The binder covers one face of the target, where a helix lies beside the strands of a sheet and a loop near the end of the chain closes off one side. Most of this surface is greasy, with a few charges around the edge. The target is a DUF2188 domain-containing protein from Microvirga, and the chain used here may be only one domain of it.

Target sequence: MDDYFVIQPIGGLWTVVSSEIIVARCPTLPEAIKAAVQVASRTAAYGRRVQVLVDEPEGGRAIIWDSTRDGYSAA

The starting binder was a small helical protein of 75 residues.

Starting design: QRRERVRRRFREIMGEEADEQFEEIVRRLRRMGFSERITERLIEAALEAYADAENPLDAIIDFIDFLFDNRRRRR

A model of the two together, with the target as the first chain:
């Protein structure tokens, strides 16, 4: 299965969630995006496809980063 | 209309010459593959996050540069 991180507002914070586990909680969406992309990049280095998605206030999700399209850096 | 609302918010933070900077930011995000709706959402989020920054424009550009660096394909 593809791995993915969903960024959604929970309790007034932009929260990065993977498999129902909270990975990060940030006061702003850009901070949450940066945190999610950094973790996704590390995860993608193991050879898995990883996506970062943002929940929209009015519903729906937007893919804002995808390891097969947007790349990653092996460390 | 969301675009005009976001432009107005951008101008309130950046000053009178902001319109050209706003349009350049929109063009950059659109060229990266974001839809107009997501582009406006990302700019709105950045404005909300960085309005009180020491240099709001620099912070917004750094965020966009982060997205650009992480959106290109890699091998």
């Amino acid at each position: 299965m593809d791995d993915y991180f969903v960024i959604q507002p929970i309790g007034g914070l932009w929260t990065v969630v993977s498999s129902e586990i909270i990975v990060a909680r940030c006061p702003t969406l850009p901070e949450a995006i940066k945190a999610a992309v950094q973790v996704a990049s590390r995860t993608a280095a193991y050879g898995r496809r990883v996506q970062v998605l943002v929940d929209e206030p009015e519903g729906g999700r937007a893919i804002i980063w995808d390891s097969t399209r947007d790349g990653y850096s092996a460390a | 209309q969301r675009r005009e609302r976001v432009r107005r918010r951008f101008r309130e933070i950046m000053g009178e010459e902001a319109d050209e900077q706003f349009e350049e930011i929109v063009r950059r995000l659109r060229r990266m593959g974001f839809s107009e709706r997501i582009t406006e959402r990302l700019i709105e989020a950045a404005l909300e996050a960085y309005a009180d920054a020491e240099n709001p424009l620099d912070a917004i550009i750094d965020f966009i540069d982060f997205l650009f660096d992480n959106r290109r394909r890699r091998r």

On the target's helix, L29, P30, I33 and V37 offered apolar surface, with K34 among them. The binder met this strip with A45, A49 and Y50 from its helix 3, and with F63, F66 and N70 from its helix 4. On the strands, target A62 and I64 sat against the binder's I38 and F34, while target E56 formed a salt bridge with the binder's R41. At the loop, the binder's R71 paired with target D70 but also lay near target R69, a like charge.

Each judgement about binding was read from a predicted complex and its interface scores; nothing was measured. Every mutant was built on the best design so far, called the reference.

### R to F at position 41

This mutant carried a single mutation, R to F at position 41, on helix 3 of the binder. The modelled interface improved, and F41 entered the reference. R41 had formed a salt bridge with target E56 and packed on P57. F41 gave up the charge pairing but spread over W14, L29 and V54 as well as E56 and P57. An uncharged side chain probably sits more easily than arginine among those apolar neighbours.

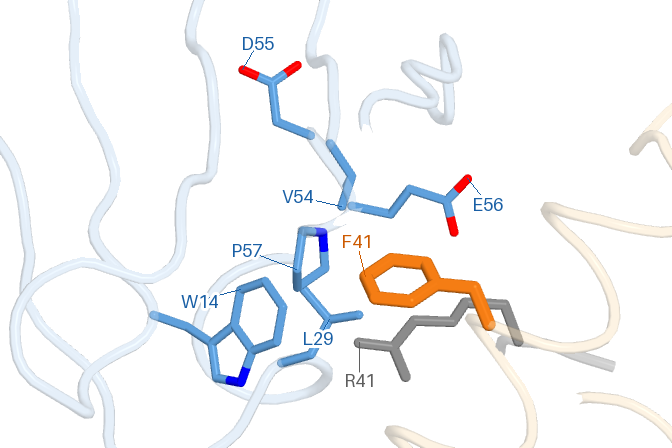
R to F at position 41, with the old side chain in gray, the new one in orange and target residues, including W14, L29, V54 and E56, in blue. Each close-up shows one of several predicted models, with close polar atoms joined by dashes; some don't hold up in repeat predictions, and the text doesn't count them.

### F to D at position 66

Here the mutation was F to D at position 66, on helix 4. The modelled interface deteriorated, so the reference kept F66. That phenylalanine had packed on K34 and V37 of the target's helix. With D66, the prediction no longer placed the binder reliably, so no contacts can be read for it. Aspartate could in principle attract K34, but it is small and charged, and probably a poor replacement for an aromatic ring beside V37.

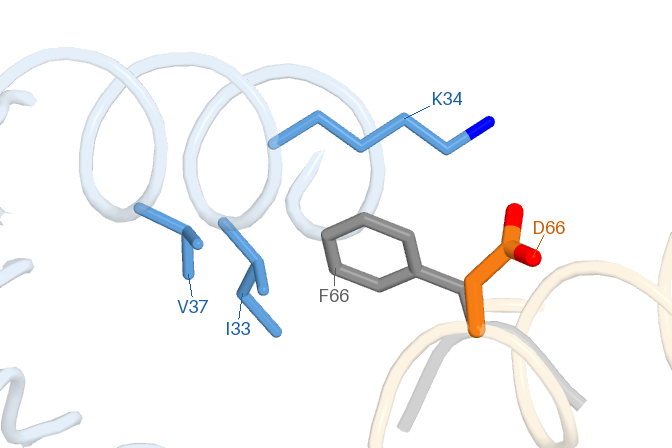
F to D at position 66, with the mutant laid onto the reference's pose, near target I33, K34 and V37.

### F to N at position 66

The same position was then given an uncharged polar residue, F to N at position 66. Again the modelled interface deteriorated, and F66 stayed. N66 kept no lasting contact with the target, whereas F66 had covered K34 and V37. Since asparagine has no charge, the loss of apolar bulk is the likelier common cause in these two mutants.

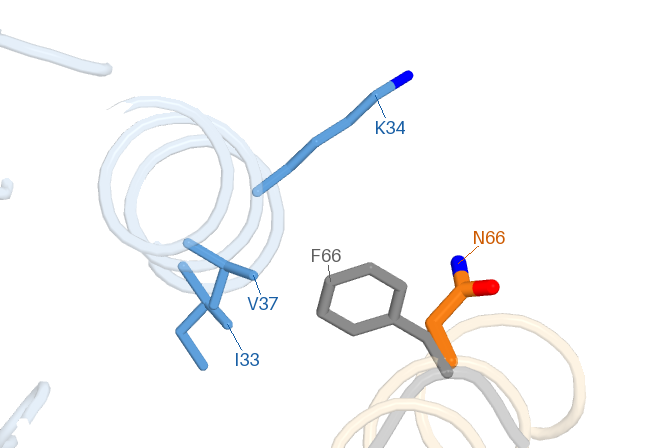
F to N at position 66, near target I33, K34 and V37.

### F to W at position 41

Next came F to W at position 41, back on helix 3. The modelled interface was essentially unchanged, and the reference kept F41. W41 still packed on L29, V54, E56 and P57 of the target but lost W14. Elsewhere, the side chain of the binder's R71 gained a hydrogen bond to the backbone of target I64. The larger aromatic ring seems to have been tolerated here without adding anything.

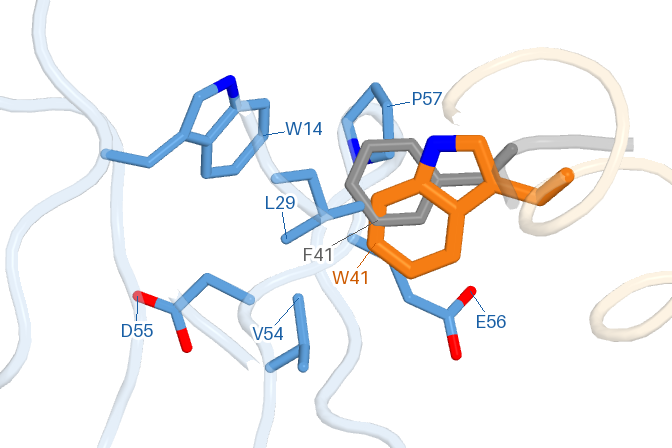
F to W at position 41, near target W14, L29, V54, E56 and P57.

### F to L at position 41, F to E at position 63

This mutant paired F to L at position 41, on helix 3, with F to E at position 63, on helix 4. The modelled interface deteriorated sharply, and neither mutation was kept. In the reference, F41 covered W14, L29, V54, E56 and P57, while F63 packed on P30 and I33. The mutant had no dependable predicted pose, so its contacts cannot be compared. A charged glutamate is a doubtful partner for P30 and I33, but the two mutations were not tested apart.

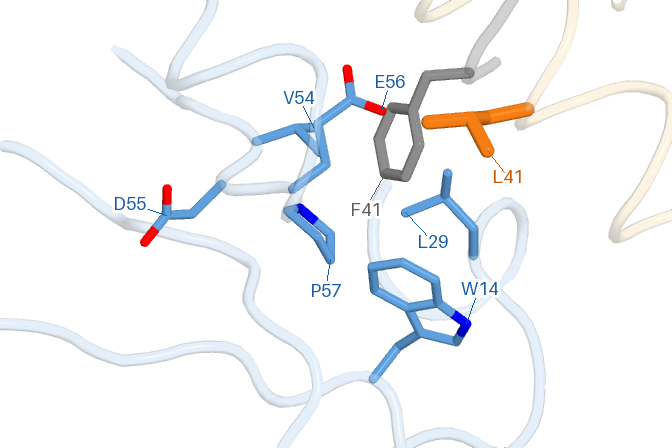
F to L at position 41, near target W14, L29, V54, E56 and P57.

### R to H at position 2, F to L at position 41, N to D at position 70

Three mutations came together: R to H at position 2 on helix 1, F to L at position 41 on helix 3, and N to D at position 70 on helix 4. The modelled interface deteriorated, and the reference stood. Position 2 made no lasting target contact before or after. L41 only brushed V54 and E56, far less than F41 had covered. The binder's N70 had lightly touched V37, W65, D70 and Y72 of the target, and its replacement held none of them. Placing a negative charge near target D70 may have hurt, though the shares of the three cannot be separated.

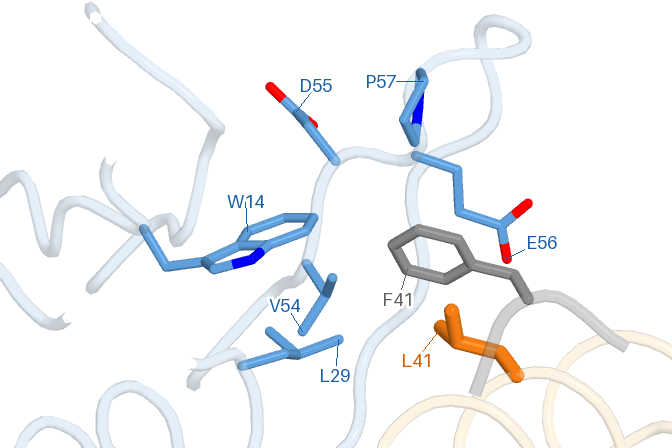
F to L at position 41, near target W14, L29, V54, E56 and P57.

### F to H at position 34, I to Y at position 38, R to Y at position 71

This mutant combined F to H at position 34, in a loop, I to Y at position 38, on helix 3, and R to Y at position 71, on helix 4. The modelled interface deteriorated, and all three were dropped. H34 kept only a light touch on target I64, where F34 had packed. Y38 held A62 and added I64, while Y71 stayed loosely near R69 and D70 and reached G71. The whole binder also shifted in its predicted pose. The weaker apolar contact from histidine is one plausible cause among three candidates.

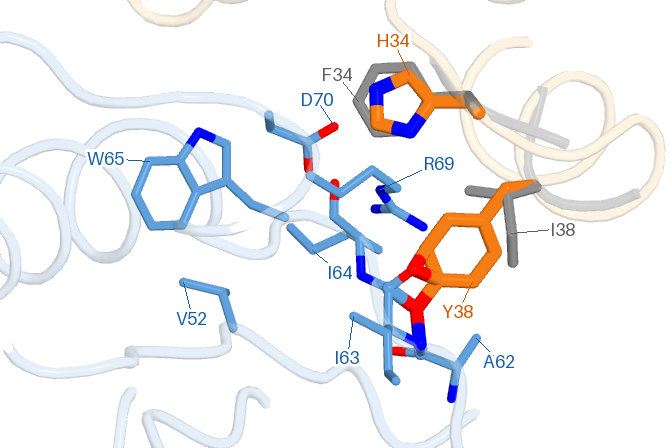
I to Y at position 38 and F to H at position 34, with the old binder laid onto the new pose, near target A62, I64, R69 and D70.

### Y to F at position 50

Y to F at position 50, on helix 3, removed just a hydroxyl group. The modelled interface held steady, and the reference kept Y50. Both side chains packed on target P30. The hydroxyl had no recorded partner on the target, which probably explains why its loss passed without effect.

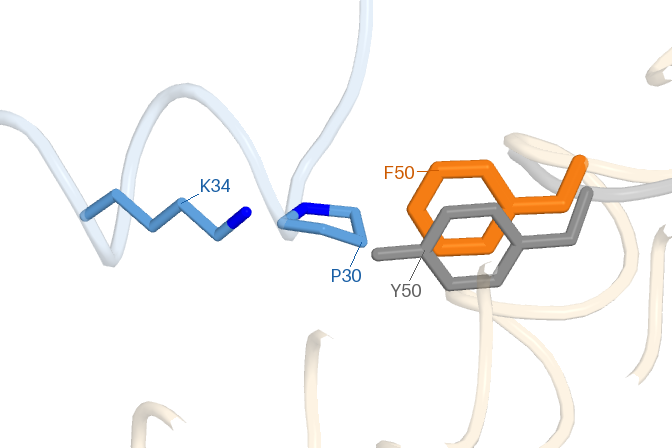
Y to F at position 50, near target P30 and K34.

### F to Y at position 34, A to S at position 45

Two mutations were joined here: F to Y at position 34, in the loop, and A to S at position 45, on helix 3. The modelled interface improved, and both entered the reference. Y34 packed on target I64 as F34 had, and its side chain added a hydrogen bond to the backbone of I64. S45 rested on L29 just as A45 had. The new hydrogen bond is the only visible gain, so it may be the source, but serine's share was not isolated.

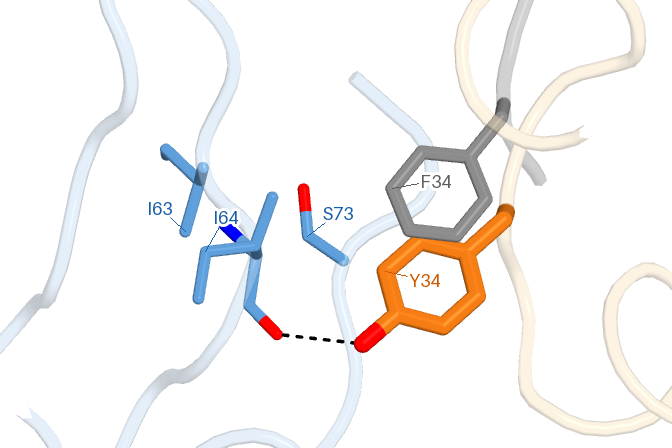
F to Y at position 34, near target I63, I64 and S73.

### R to K at position 37, L to F at position 67

This mutant held R to K at position 37, on helix 3, and L to F at position 67, on helix 4. The modelled interface deteriorated, and the reference kept R37 and L67. R37 had formed a salt bridge with target E56; K37, though also positive, made no lasting contact. F67 packed on I33 and I64, where L67 had only grazed I33. The extra apolar contact did not make up the difference, and the lost charge pairing may be why.

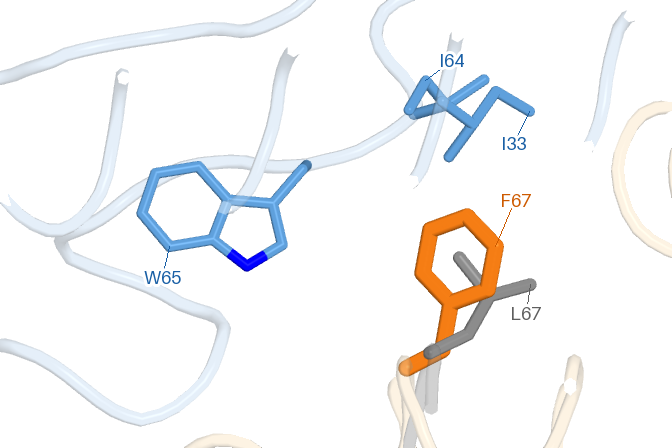
L to F at position 67, near target I33, I64 and W65.

### Y to R at position 34, I to L at position 38, A to Q at position 49

The mutations were Y to R at position 34, in the loop, with I to L at position 38 and A to Q at position 49, both on helix 3. The modelled interface deteriorated sharply, and none was carried forward. R34 lost both the packing and the hydrogen bond at I64; it paired with target D70 but came close to R69, another positive charge. L38 moved from A62 to I64. Q49 kept T28 and P30 and added a hydrogen bond to T28, while the binder's N70 lost its packing on V37. The repulsion between R34 and target R69 is a possible contributor, though no single mutation can be blamed.

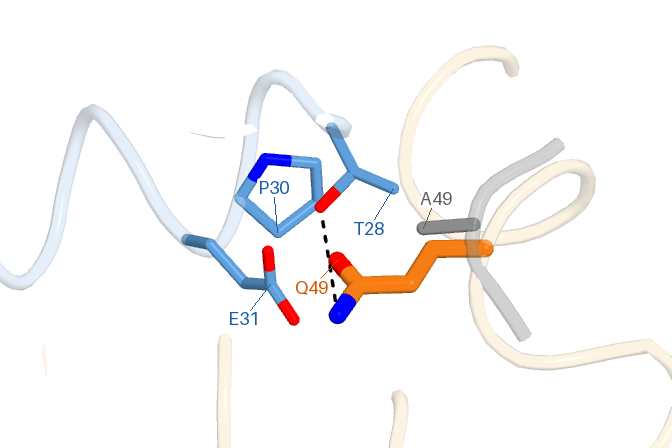
A to Q at position 49, near target T28, P30 and E31.

### F to N at position 41, N to M at position 70, R to K at position 72

This trio was F to N at position 41 on helix 3, N to M at position 70 on helix 4, and R to K at position 72 in the loop that follows. The modelled interface was about level with the reference, which stayed as it was. N41 merely brushed target L29, giving up most of what F41 had covered. M70 still packed on V37 and kept the hydrogen bond to W65, as might be expected when the binder's backbone makes that bond. K72 touched D70 lightly and lost G71. The contacts do not show what offset the loss at position 41.

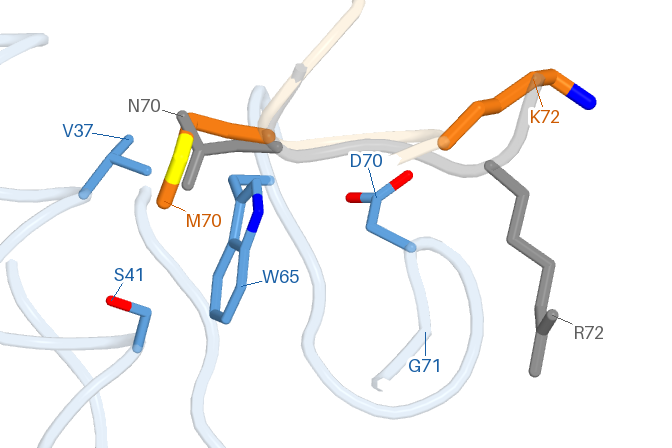
N to M at position 70 and R to K at position 72, near target V37, W65, D70 and G71.

### Y to A at position 34

A single mutation, Y to A at position 34, cut the loop side chain back to a methyl group. The modelled interface deteriorated, and Y34 remained. A34 made no lasting contact, so both the packing on target I64 and the hydrogen bond to its backbone were gone, and the predicted pose shifted. Alanine is probably too small to do either job.

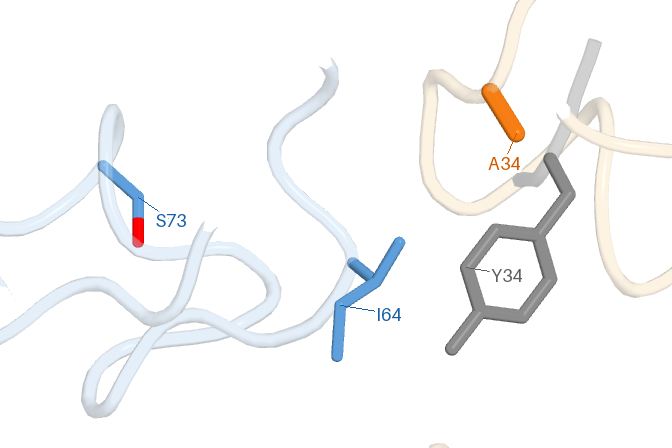
Y to A at position 34, near target I64 and S73.

### Y to I at position 34, F to H at position 41

The pair here was Y to I at position 34, in the loop, and F to H at position 41, on helix 3. The modelled interface deteriorated sharply, and the reference was retained. No trustworthy pose emerged, so nothing can be said of new contacts. Isoleucine is apolar but cannot make tyrosine's side-chain hydrogen bond to I64, which may have mattered; the part played by H41 is unknown.

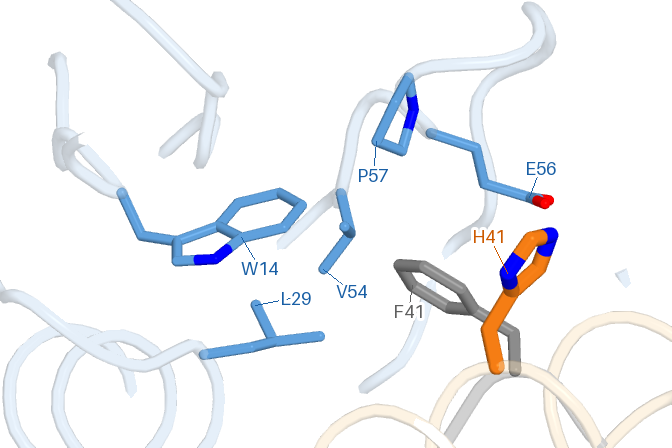
F to H at position 41, with the mutant laid onto the reference's pose, near target W14, L29, V54, E56 and P57.

### I to L at position 38, D to R at position 69

This mutant joined I to L at position 38, on helix 3, to D to R at position 69, on helix 4. The modelled interface improved, and both mutations entered the reference. L38 packed on target A62 and also I64. The binder's D69 had made no lasting contact, but its R69 packed on S73 and A75, and its side chain formed hydrogen bonds to the backbone of A74 and A75. Nearby, the binder's N70 gained Y72 and a side-chain hydrogen bond to the backbone of S73, and R71 paired with D70. Arginine's length and hydrogen-bonding capacity probably helped at the target's tail, although L38 may share the credit.

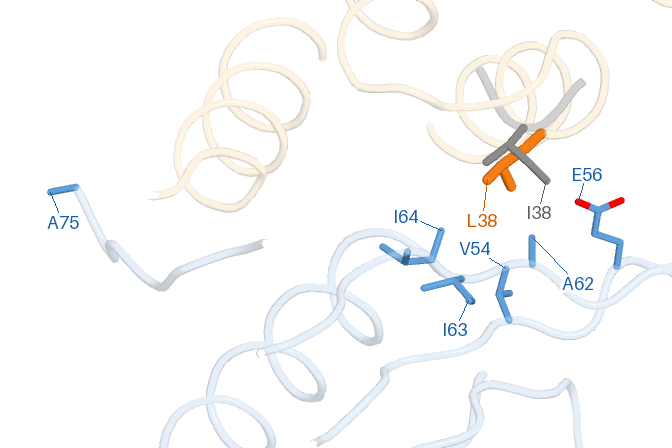
I to L at position 38, near target A62, I63, I64 and A75.

### R to Y at position 73

The mutation was R to Y at position 73, in the binder's last loop. The modelled interface did not change appreciably, and R73 stayed. R73 had packed on target R69 and D70, with side-chain hydrogen bonds to the backbone of S67 and D70; Y73 kept no lasting contact. F41 also lost E56, and the binder's R69 lost its hydrogen bonds to A74 and A75. The contacts alone do not explain why so many losses cost so little.

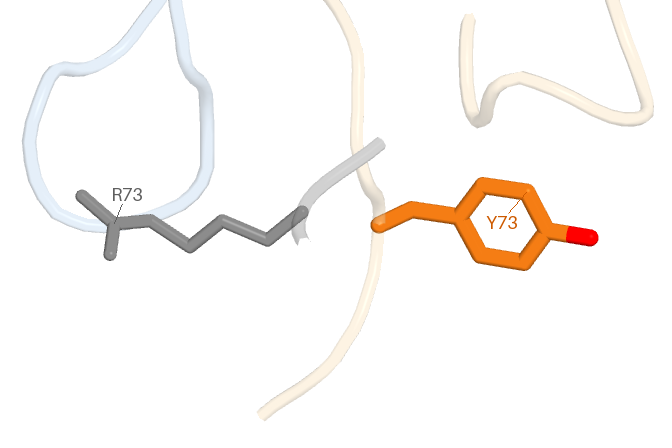
R to Y at position 73, with the old binder laid onto the new pose and no target residue close enough to be drawn.

### S to E at position 45

S to E at position 45 put a longer, charged side chain on helix 3. The modelled interface stayed level, and the reference kept S45. E45 still packed on target L29 and reached W14 as well. The added contact brought no predicted benefit, perhaps because a charge gains little beside such apolar partners.

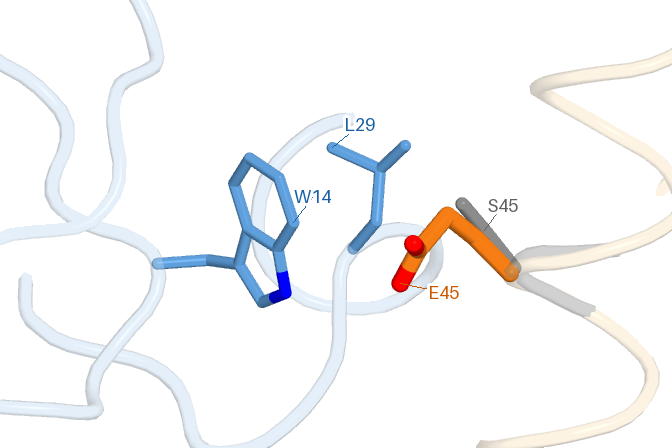
S to E at position 45, near target W14 and L29.

### R to M at position 73

Position 73 was changed once more, this time R to M. The modelled interface again came out much the same, and R73 was retained. M73 packed on target R69 but lost D70 and the hydrogen bonds to the backbone of S67 and D70. The binder's R69 also lost its bonds to A74 and A75. As with tyrosine, the contacts do not say why the losses went unpunished.

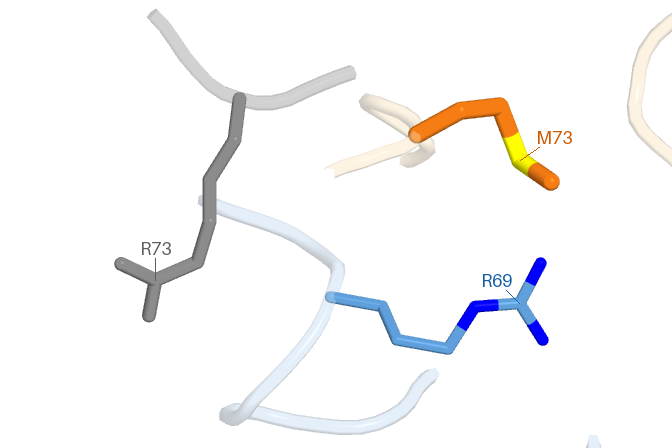
R to M at position 73, with the old binder laid onto the new pose, near target R69.

### E to G at position 20, I to V at position 60, F to E at position 68

Three mutations were made away from the target: E to G at position 20, on helix 2, with I to V at position 60 and F to E at position 68, both on helix 4. The modelled interface improved, and all three entered the reference. None of these positions made a lasting target contact before or after, and the one recorded change was a loss, F41's packing on E56. The contacts therefore do not explain the gain, nor which mutation produced it.

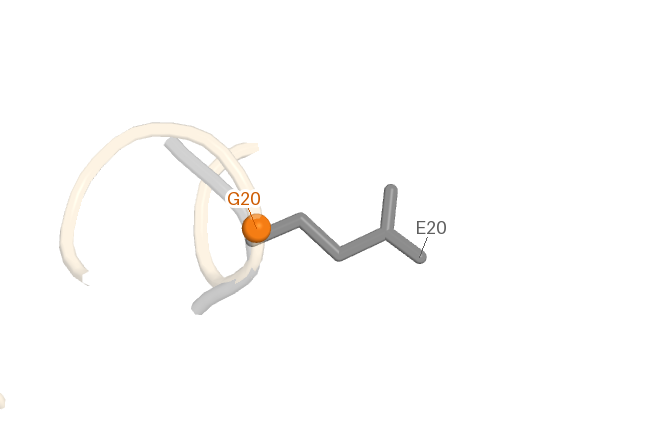
E to G at position 20, with no target residue close enough to be drawn.

### The final design

That mutant was the overall best, and its modelled interface was far better than that of the starting design. The complex was also predicted with confidence.

Final design: QRRERVRRRFREIMGEEADGQFEEIVRRLRRMGYSERLTEFLIESALEAYADAENPLDAVIDFIDFLERNRRRRR

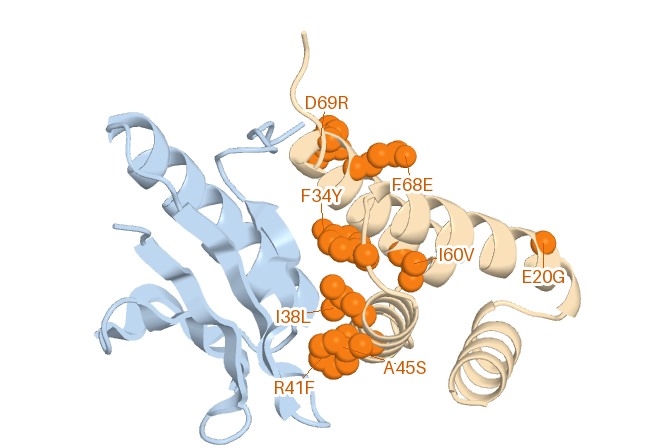
The whole final complex, with the target in pale blue, the binder in pale orange and the side chains that differ from the start as orange spheres.

### What this target wants from a binder

Against the target's helix, the predictions favor apolar bulk. Position 66 is the clearest case: phenylalanine covers K34 and V37, and both aspartate and asparagine did worse alone. F63 packs on P30 and I33, and glutamate there appeared only in a failing pair, so it is best avoided but not proven harmful. At position 50, either tyrosine or phenylalanine serves against P30.

At position 34, tyrosine is favored because it packs on I64 and hydrogen-bonds to that residue's backbone. Alanine alone was worse, while histidine, arginine and isoleucine appeared only in groups that deteriorated. Position 38 suits an apolar side chain against A62 and I64; leucine sat in both a failing and an improved group, so its own value is unsettled.

Position 41 preferred phenylalanine to arginine. Tryptophan matched it, and so did asparagine in company, so a large aromatic ring is not shown to be essential. Position 45 tolerated serine or glutamate.

Around the edge, well-placed positive charge looks useful. Keep R37 opposite E56, since lysine lost that contact in a mutant that did worse. R71 can pair with D70. R69 of the binder reaches the backbone near the target's tail, but its benefit was never separated from that of L38, and some of those bonds vanished without cost. Position 73 is permissive.

Avoid small or polar replacements at position 66, avoid trimming Y34, and do not count contacts as proof of gain. Changes far from the target can also shift the prediction, for reasons the contacts do not reveal.